The target was Transposase and inactivated derivatives, from Chitinibacteraceae, possibly a single domain of it.

Target sequence: MMPPFTLLQLVVEPVDMRLGIEGLSTKIHASLQHSPLEGAAYAFRNQRSNRLKVLLWDRSGVWLAQRRLHHGRFVWPQAGDALFTLDAAQWQWLVSGVDWQRLSPPPLPEYAY

Starting minibinder: SLRDYWIILYYDRDSIGSPDRRPSQVIVMPDPSPEINRQYEERMRRAARTDPRSFDELDDADIDAILGLR

The predicted pose of the binder on its target:
């Protein structure tokens, strides 16, 4: 399992899944004019949106995770900003092929109000 | 048959500058039993030692071939 991350950003433009660490890092730099942030996870999808890669740099190295859905597709944000930030609940729904854009976060416990 | 999966690779920082870098960790989490997970991990680890590519650049077809999924 990849380490926990405090920031997850979707790269909106689809990429060639043959891109590796260097190619994916170049895509981030081209979009943002800076290198990938340490501790941030960056997710990329293919054109069919049935596969994604996640790039995460930490102090000692780099994680590259890949996921494929046998059925369905990842719901991905459309054109706009080059990156789209997700929270943890949205990420969990996205990787399961759920339409996270139509879901709300769970309500806070009653006692929190 | 094809299945959902996570394949997770880790590369030590000192290897990143090498075009023939190898992952130092390989983790596979398909939906099936622990025995199938172990078999897939063994296939991926063997491929990571022997494939001339840097391994982070494999596509779906390459991975399916390694796992025997077609």
């Amino acid at each position: 399992m990849m380490p926990p991350f405090t920031l997850l950003q979707l790269v909106v433009e689809p990429v060639d899944m043959r891109l590796g660490i260097e190619g994916l890092s170049t895509k981030i730099h081209a979009s943002l004019q800076h290198s990938p942030l340490e501790g941030a996870a960056y997710a990329f999808r293919n054109q069919r949106s049935n596969r994604l890669k996640v790039l995460l740099w930490d102090r000692s190295g780099v994680w590259l995770a890949q996921r494929r859905l046998h059925h369905g597709r990842f719901v991905w944000p459309q054109a706009g900003d080059a990156l789209f930030t997700l929270d943890a609940a949205q990420w969990q729904w996205l990787v399961s092929g759920v339409d996270w854009q139509r879901l709300s976060p769970p309500p806070l416990p009653e006692y929190a109000y | 048959s094809l299945r959902d999966y996570w394949i997770i690779l880790y590369y030590d920082r000192d290897s990143i500058g090498s075009p023939d870098r190898r992952p130092s960790q390989v983790i596979v989490m398909p939906d099936p039993s622990p025995e199938i997970n172990r078999q897939y991990e063994e296939r991926m680890r063997r491929a990571a030692r022997t494939d001339p590519r840097s391994f982070d650049e494999l596509d779906d077809a390459d991975i399916d071939a390694i796992l025997g999924l077609r």

All structures here were computed, so every effect on binding is a prediction rather than a measurement.

## Step 1: positions 10 and 30

The binder got arginine in place of Tyr10 and serine in place of Pro30. Tyr10, on its first strand, had hydrogen-bonded to target Asp58 and Ser60 and lain against Gly61, Val62 and Trp63; Pro30 had no lasting contact. The prediction was that the pair greatly strengthened binding. Arg10 formed a salt bridge with Asp58, a plausible source of the gain, while Ser30 stayed off the target, though this step could not separate them. This variant became the parent, the design that further mutations were made on.

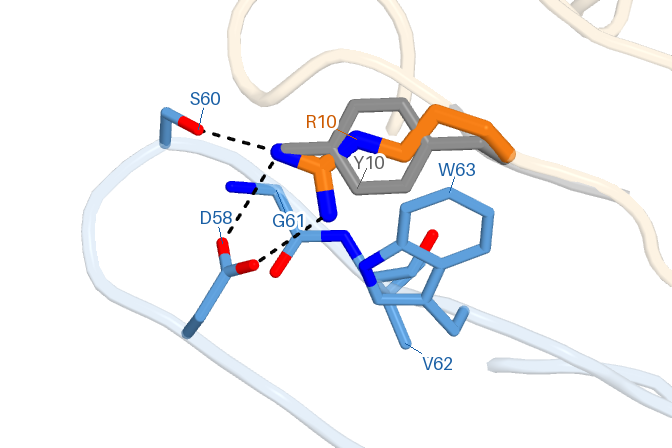
Arginine in place of Tyr10 near target Asp58, Ser60 and Trp63, with the old side chain gray, the new one orange and target residues blue. Throughout, dashed lines are the polar contacts of just the one model drawn; some don't hold up in repeat predictions, and the text doesn't count them.

## Step 2: position 11

Next came phenylalanine in place of binder Tyr11, which had touched target Ile21 and paired its backbone with Val62. The modelled complex bound more tightly than the parent's. Phe11 kept both contacts and also nestled against target Val62 and Leu64. This greasy patch probably preferred a ring without a polar hydroxyl. The mutation was carried forward.

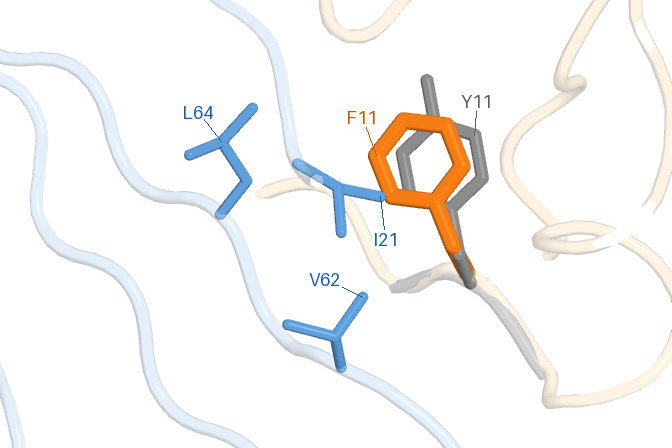
Phenylalanine in place of Tyr11, with target Ile21, Val62 and Leu64.

## Step 3: positions 13 and 60

This step put glutamate in place of binder Arg13, which had hydrogen-bonded to the backbone of target Arg59 and Ser60, and tryptophan in place of Asp60, which had touched target Met17 and salt-bridged Arg51. Swapped into the parent, they left predicted binding about the same. Glu13 kept the Ser60 bond, and Trp60 spread over target Arg51, Gln66, Arg67 and Arg68, perhaps offsetting the lost salt bridge. Neither was kept.

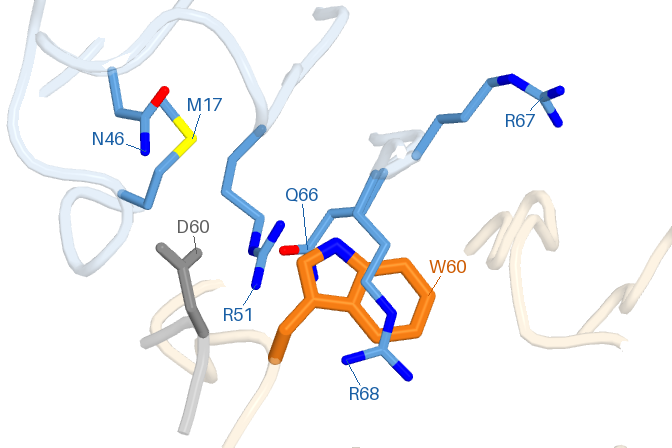
Tryptophan in place of Asp60, with target Met17, Arg51 and Gln66 through Arg68.

## Step 4: position 64

Leucine went in place of Asp64, which had bridged from the binder's third helix to target Arg51 and Arg68. Once it was introduced, the computed interaction weakened. Leu64 found no stable partner, and binder Tyr5 lost hold of both arginines too. The negative charge had likely helped anchor this region. The parent stayed.

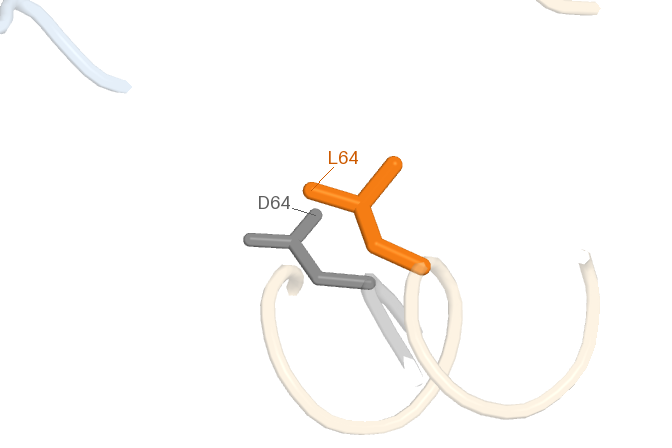
Leucine in place of Asp64, with the old binder overlaid on the new pose and no target residue near enough to draw.

## Step 5: positions 56 and 63

The binder took leucine in place of both Asp56 and Ile63. Asp56, in a loop, had sat against target Gly20 and Ile21 and hydrogen-bonded to the Ile21 backbone and Lys53; Ile63 had grazed target Gln66. The models suggested that this weakened binding. Leu63 settled against Gln66, but Leu56 only brushed target Glu22. The lost hydrogen bonds may have explained the drop, and both mutations were discarded.

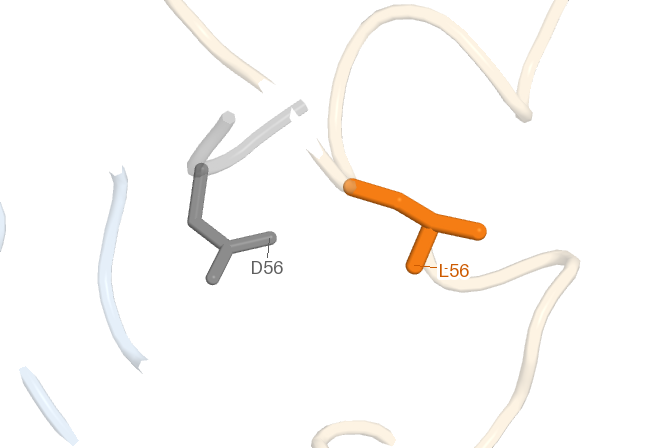
Leucine in place of Asp56, with the old binder overlaid on the new pose and no target residue within drawing range.

## Step 6: positions 11 and 60

Here it was tyrosine in place of binder Phe11, which had touched target Ile21, Val62 and Leu64, and lysine in place of Asp60, a partner of target Arg51. The complex was predicted to bind far less tightly than the parent's. Tyr11 lost Leu64, undoing step 2, and Lys60 set a positive charge beside Arg51. Since tryptophan had been tolerated at 60 in step 3, repulsion may have mattered more than the missing salt bridge. Neither was retained.

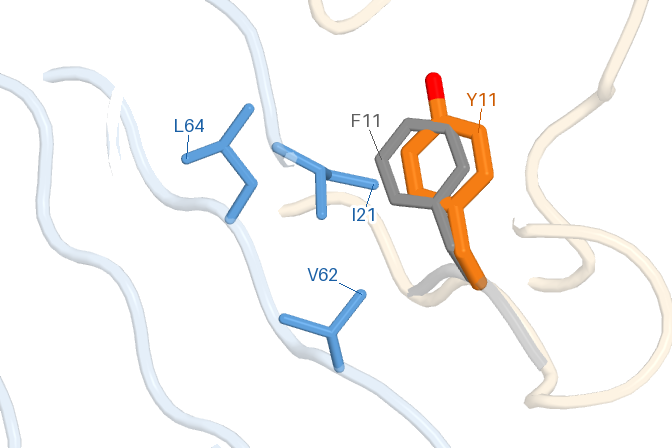
Tyrosine in place of Phe11, beside target Ile21, Val62 and Leu64.

## Step 7: positions 2, 7 and 56

The binder received threonine in place of Leu2, tyrosine in place of Ile7 and tryptophan in place of Asp56. These had respectively touched target His70, paired backbones with Gln66, and bonded to Ile21 and Lys53. Added to the parent, the trio severely impaired predicted binding. Tyr7 gained side-chain contact with Gln66, but Thr2 let go, and Trp56 leaned on target Ile21 and Glu22 without hydrogen bonds. Extra bulk apparently could not make up for those losses. The parent stood.

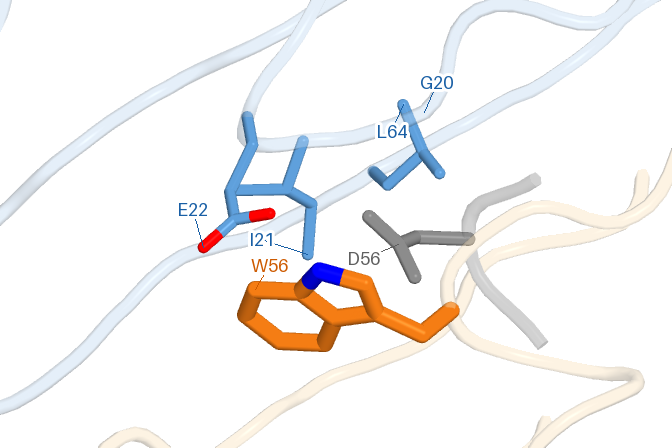
Tryptophan in place of Asp56, with target Gly20, Ile21, Glu22 and Leu64.

## Step 8: position 64

Tyrosine was tried in place of binder Asp64, the partner of target Arg51 and Arg68. With it in, the modelled interaction weakened sharply. Tyr64 rested against Arg68, but both salt bridges vanished and binder Tyr5 again lost both arginines. As with leucine, the missing charge was the likely cause, and the mutation was dropped.

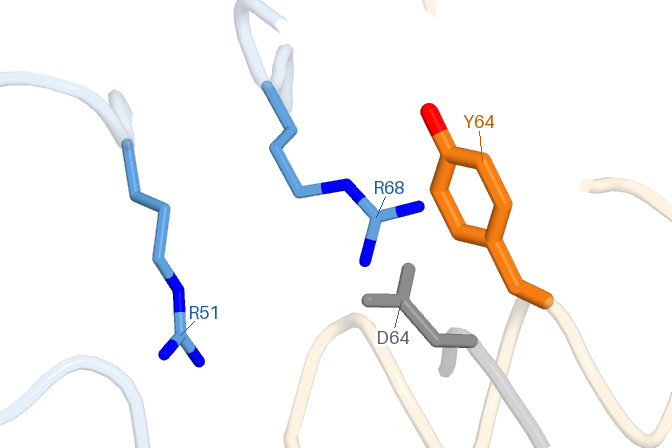
Tyrosine in place of Asp64, with target Arg51 and Arg68.

## Step 9: positions 3, 9 and 16

This variant had lysine in place of Arg3, methionine in place of Leu9 and leucine in place of Ile16. The first two had made backbone bonds to target Arg68 and Leu64; Ile16, on the binder's first helix, had touched target Trp57, Gly61 and Val62. The expectation was that these mutations strengthened binding. Both backbone bonds survived, Lys3 added target His70, and Leu16 shifted onto Ile21 and Val62, possibly covering the greasy patch better. None could be credited alone, and all three entered the parent.

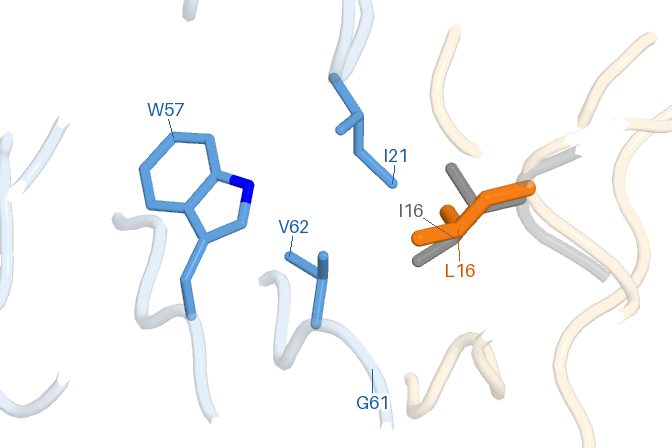
Leucine in place of Ile16, with target Ile21, Trp57, Gly61 and Val62.

## Step 10: positions 8 and 59

Valine went in place of binder Ile8, which had touched target Trp63, Ala65 and Tyr113, and tyrosine in place of Asp59, which had lain against target Met17 and Arg18. The computed complex held less tightly than the parent's. Val8 reached only Trp63, and Tyr59 only Arg18. Either a shorter side chain or the loss of an acid near arginine could have been responsible. Both were set aside.

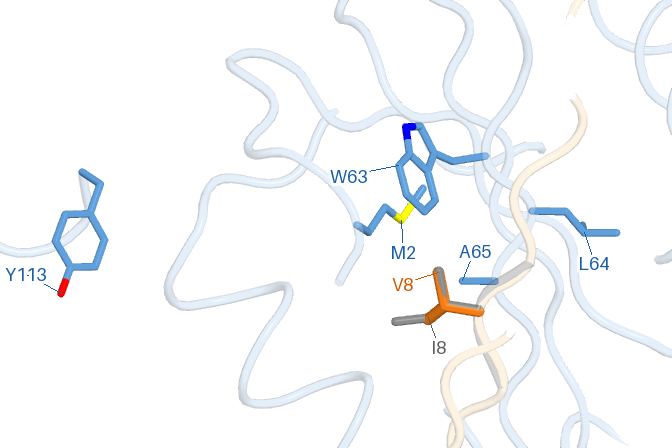
Valine in place of Ile8, with target Trp63, Ala65 and Tyr113.

## Step 11: positions 4, 7 and 9

The mutations were serine in place of Asp4, valine in place of Ile7 and aspartate in place of Met9. Asp4 had contacted target Leu69 and His70, while the others had paired backbones with target Gln66 and Leu64. Placed in the parent, they badly impaired modelled binding. All three kept their contacts, which therefore explained little, though binder Trp6 lost target Trp91 and Tyr113. Aspartate, a poor strand former, may have unsettled the strand. The parent was unchanged.

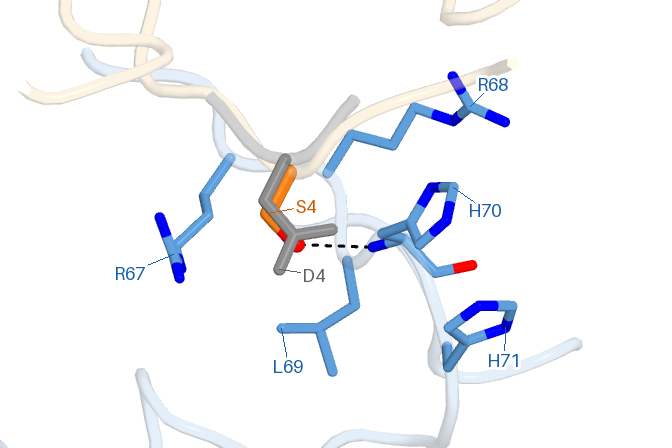
Serine in place of Asp4, with target Arg67 through His71.

## Step 12: position 6

Methionine went in place of binder Trp6, whose ring had touched target Val54, Ala65, Gln66, Arg67, Trp91, Val95 and Tyr113. Once it was in, the predicted interaction weakened. Met6 reached just Ala65 and Arg67, suggesting that this broad, mostly hydrophobic pocket needed a large ring to fill it. Trp6 stayed.

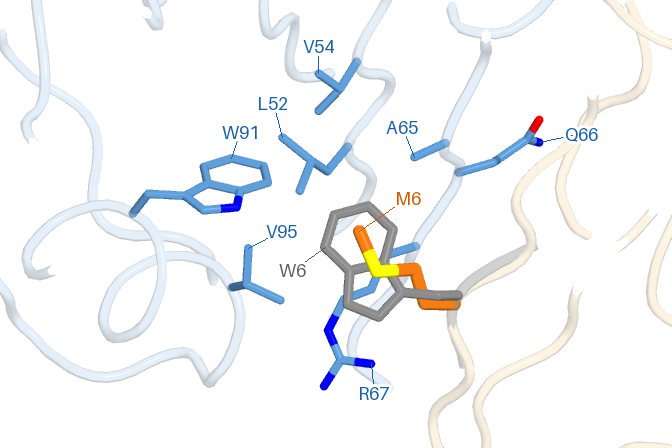
Methionine in place of Trp6, with target Val54, Ala65, Arg67, Trp91 and Val95.

## Step 13: positions 5, 6 and 57

The binder got aspartate in place of Tyr5, glutamate in place of Trp6 and aspartate in place of Glu57. Tyr5 had held target Arg51 and Arg68, Trp6 had filled its pocket, and Glu57 had skimmed the target's loop around Arg18. The prediction was that binding weakened drastically. No reliable bound arrangement emerged, so new contacts could not be read. A charge at the hydrophobic pocket was a plausible culprit, though untested alone. Nothing was kept.

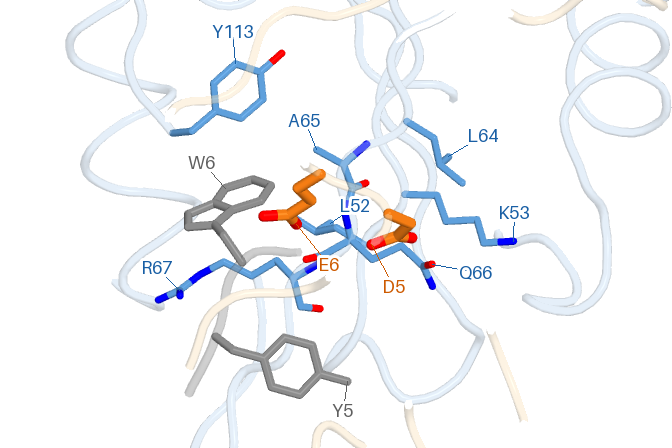
Glutamate in place of Trp6 and aspartate in place of Tyr5, overlaid on the earlier design's pose near target Leu52, Ala65, Gln66 and Arg67.

## Step 14: position 7

Valine alone went in place of binder Ile7, which had paired its backbone with target Gln66. The modelled complex bound about as tightly as the parent's. Val7 kept that pairing, so the side chain seemed to matter little, and step 11's drop probably involved its other mutations. The parent kept Ile7.

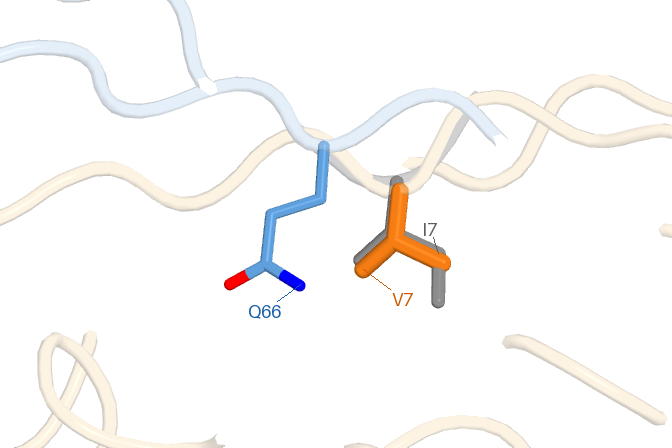
Valine in place of Ile7, with target Gln66.

## Step 15: positions 11 and 16

This step put leucine in place of binder Phe11 and arginine in place of Leu16, which together had covered target Ile21, Val62 and Leu64. Swapped into the parent, they greatly reduced predicted binding. Leu11 touched Ile21 and Val62 but missed Leu64, and Arg16 made no lasting contact. The greasy patch was presumably left poorly covered, and both were rejected.

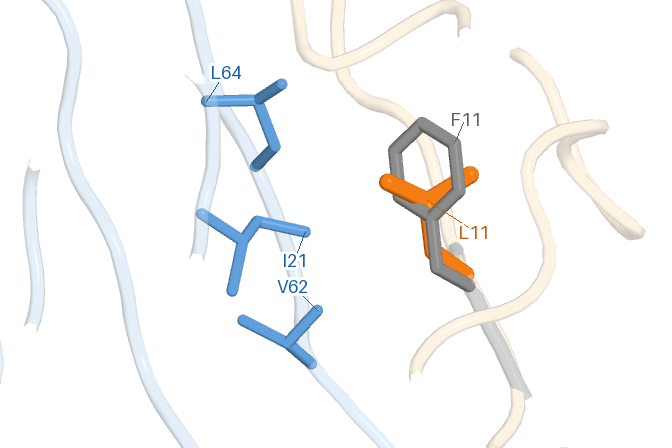
Leucine in place of Phe11, with target Ile21, Val62 and Leu64.

## Step 16: positions 4, 5 and 12

The binder took glutamate in place of Asp4, aspartate in place of Tyr5 and glutamate in place of Asp12. These had respectively contacted target Leu69 and His70, held Arg51 and Arg68, and grazed Ser60 and Gly61. After their introduction, the computed interaction weakened. Glu4 traded His70 for a backbone bond to target Arg67, Glu12 stayed marginal, and Asp5 only skirted Arg68. Acidity near arginines apparently did not replace the ring and its backbone pairing. The parent remained.

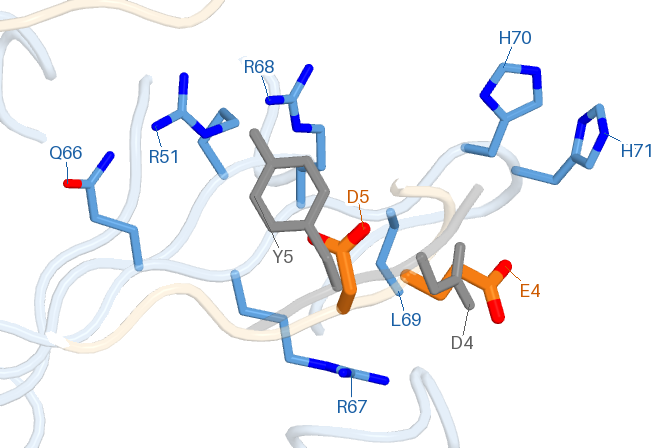
Glutamate in place of Asp4 and aspartate in place of Tyr5, with target Arg51 and Gln66 through His71.

## Step 17: positions 12, 56 and 57

Next were glutamate in place of Asp12, asparagine in place of Asp56 and isoleucine in place of Glu57. Of these binder residues, only Asp56 had been firmly engaged, at target Gly20, Ile21 and Lys53. The models indicated that binding weakened greatly. Asn56 kept its Ile21 bond but lost Gly20 and Lys53, while Glu12 and Ile57 contributed little. Removing two acids near target Arg18 and Lys53 may have cost electrostatic attraction. None was adopted.

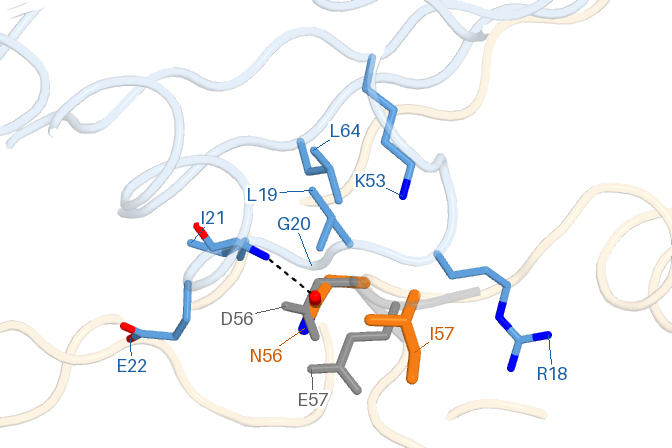
Asparagine in place of Asp56 and isoleucine in place of Glu57, with target Arg18 through Glu22 and Lys53.

## Step 18: positions 10, 56 and 63

Methionine went in place of binder Arg10, which had bonded to target Asp58 and Ser60, along with leucine in place of Asp56, the partner of target Ile21 and Lys53, and of Ile63, which had grazed Gln66. The complex was expected to bind far less tightly than the parent's. Met10 touched Ser60 and Trp63 without polar bonds, and both leucines hardly reached the target. The drop exceeded that from the same leucines in step 5, hinting at an added cost from Met10, although the parents differed. All were discarded.

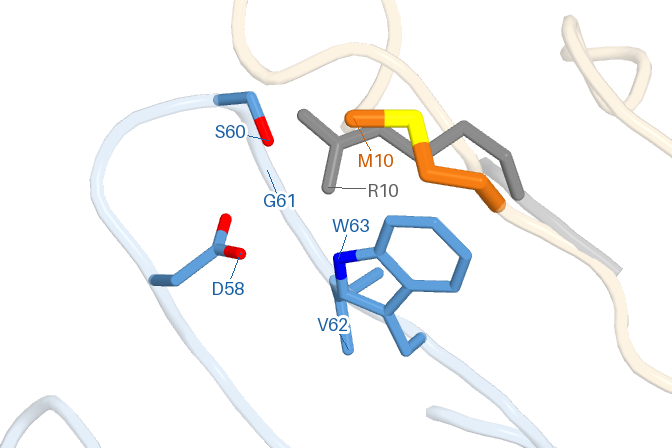
Methionine in place of Arg10, with target Asp58, Ser60 and Trp63.

## Step 19: position 10

Tyrosine alone went in place of binder Arg10, the salt-bridge partner of target Asp58. Put back into the parent, it impaired predicted binding. Tyr10 hydrogen-bonded to Asp58 and lay along target Gly61 through Trp63, but lacked the charge pairing and the Ser60 bonds. This supported arginine as a contributor in step 1, and Arg10 stayed.

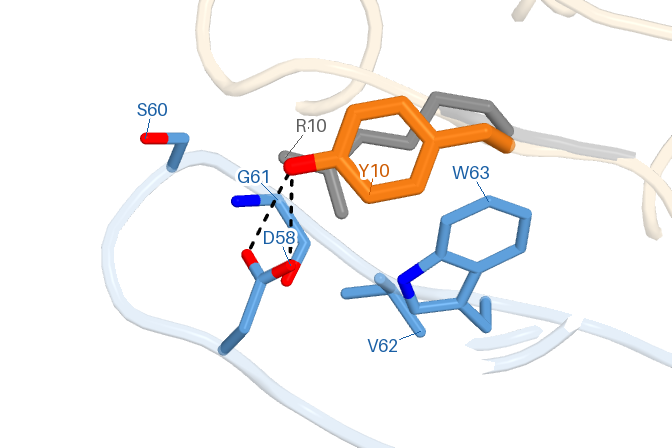
Tyrosine in place of Arg10, with target Asp58 and Ser60 through Trp63.

## The resulting design

The best design came from step 9: SLKDYWIIMRFDRDSLGSPDRRPSQVIVMSDPSPEINRQYEERMRRAARTDPRSFDELDDADIDAILGLR

It carried Lys3, Met9, Arg10, Phe11, Leu16 and Ser30, and was predicted to bind far better than the starting binder, with a confidently modelled interface.

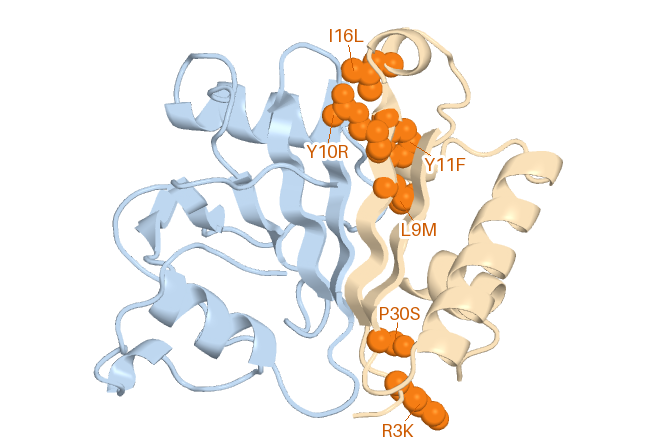
The final complex, with the target pale blue, the binder pale orange and side chains that differ from the start as orange spheres.

The predictions favored a binder strand, Tyr5 through Phe11, paired with the target's strand from Val62 to Arg68. Along it, they favored tryptophan at 6 for the pocket by target Trp91 and Val95, arginine at 10 facing Asp58, and phenylalanine at 11 over Ile21 and Leu64. Off the strand, they favored aspartate at 64 between target Arg51 and Arg68. Combined mutations gave weaker support for tyrosine at 5, isoleucine at 8, leucine at 16 and aspartate at 56, while position 7 tolerated valine.

The predictions argued against shrinking Trp6, adding a hydroxyl at 11, or removing the charge at 10 or 64. Less certainly, they disfavored charges at 6, 9 or 16, a positive residue at 60, and any of the tested replacements for Asp56.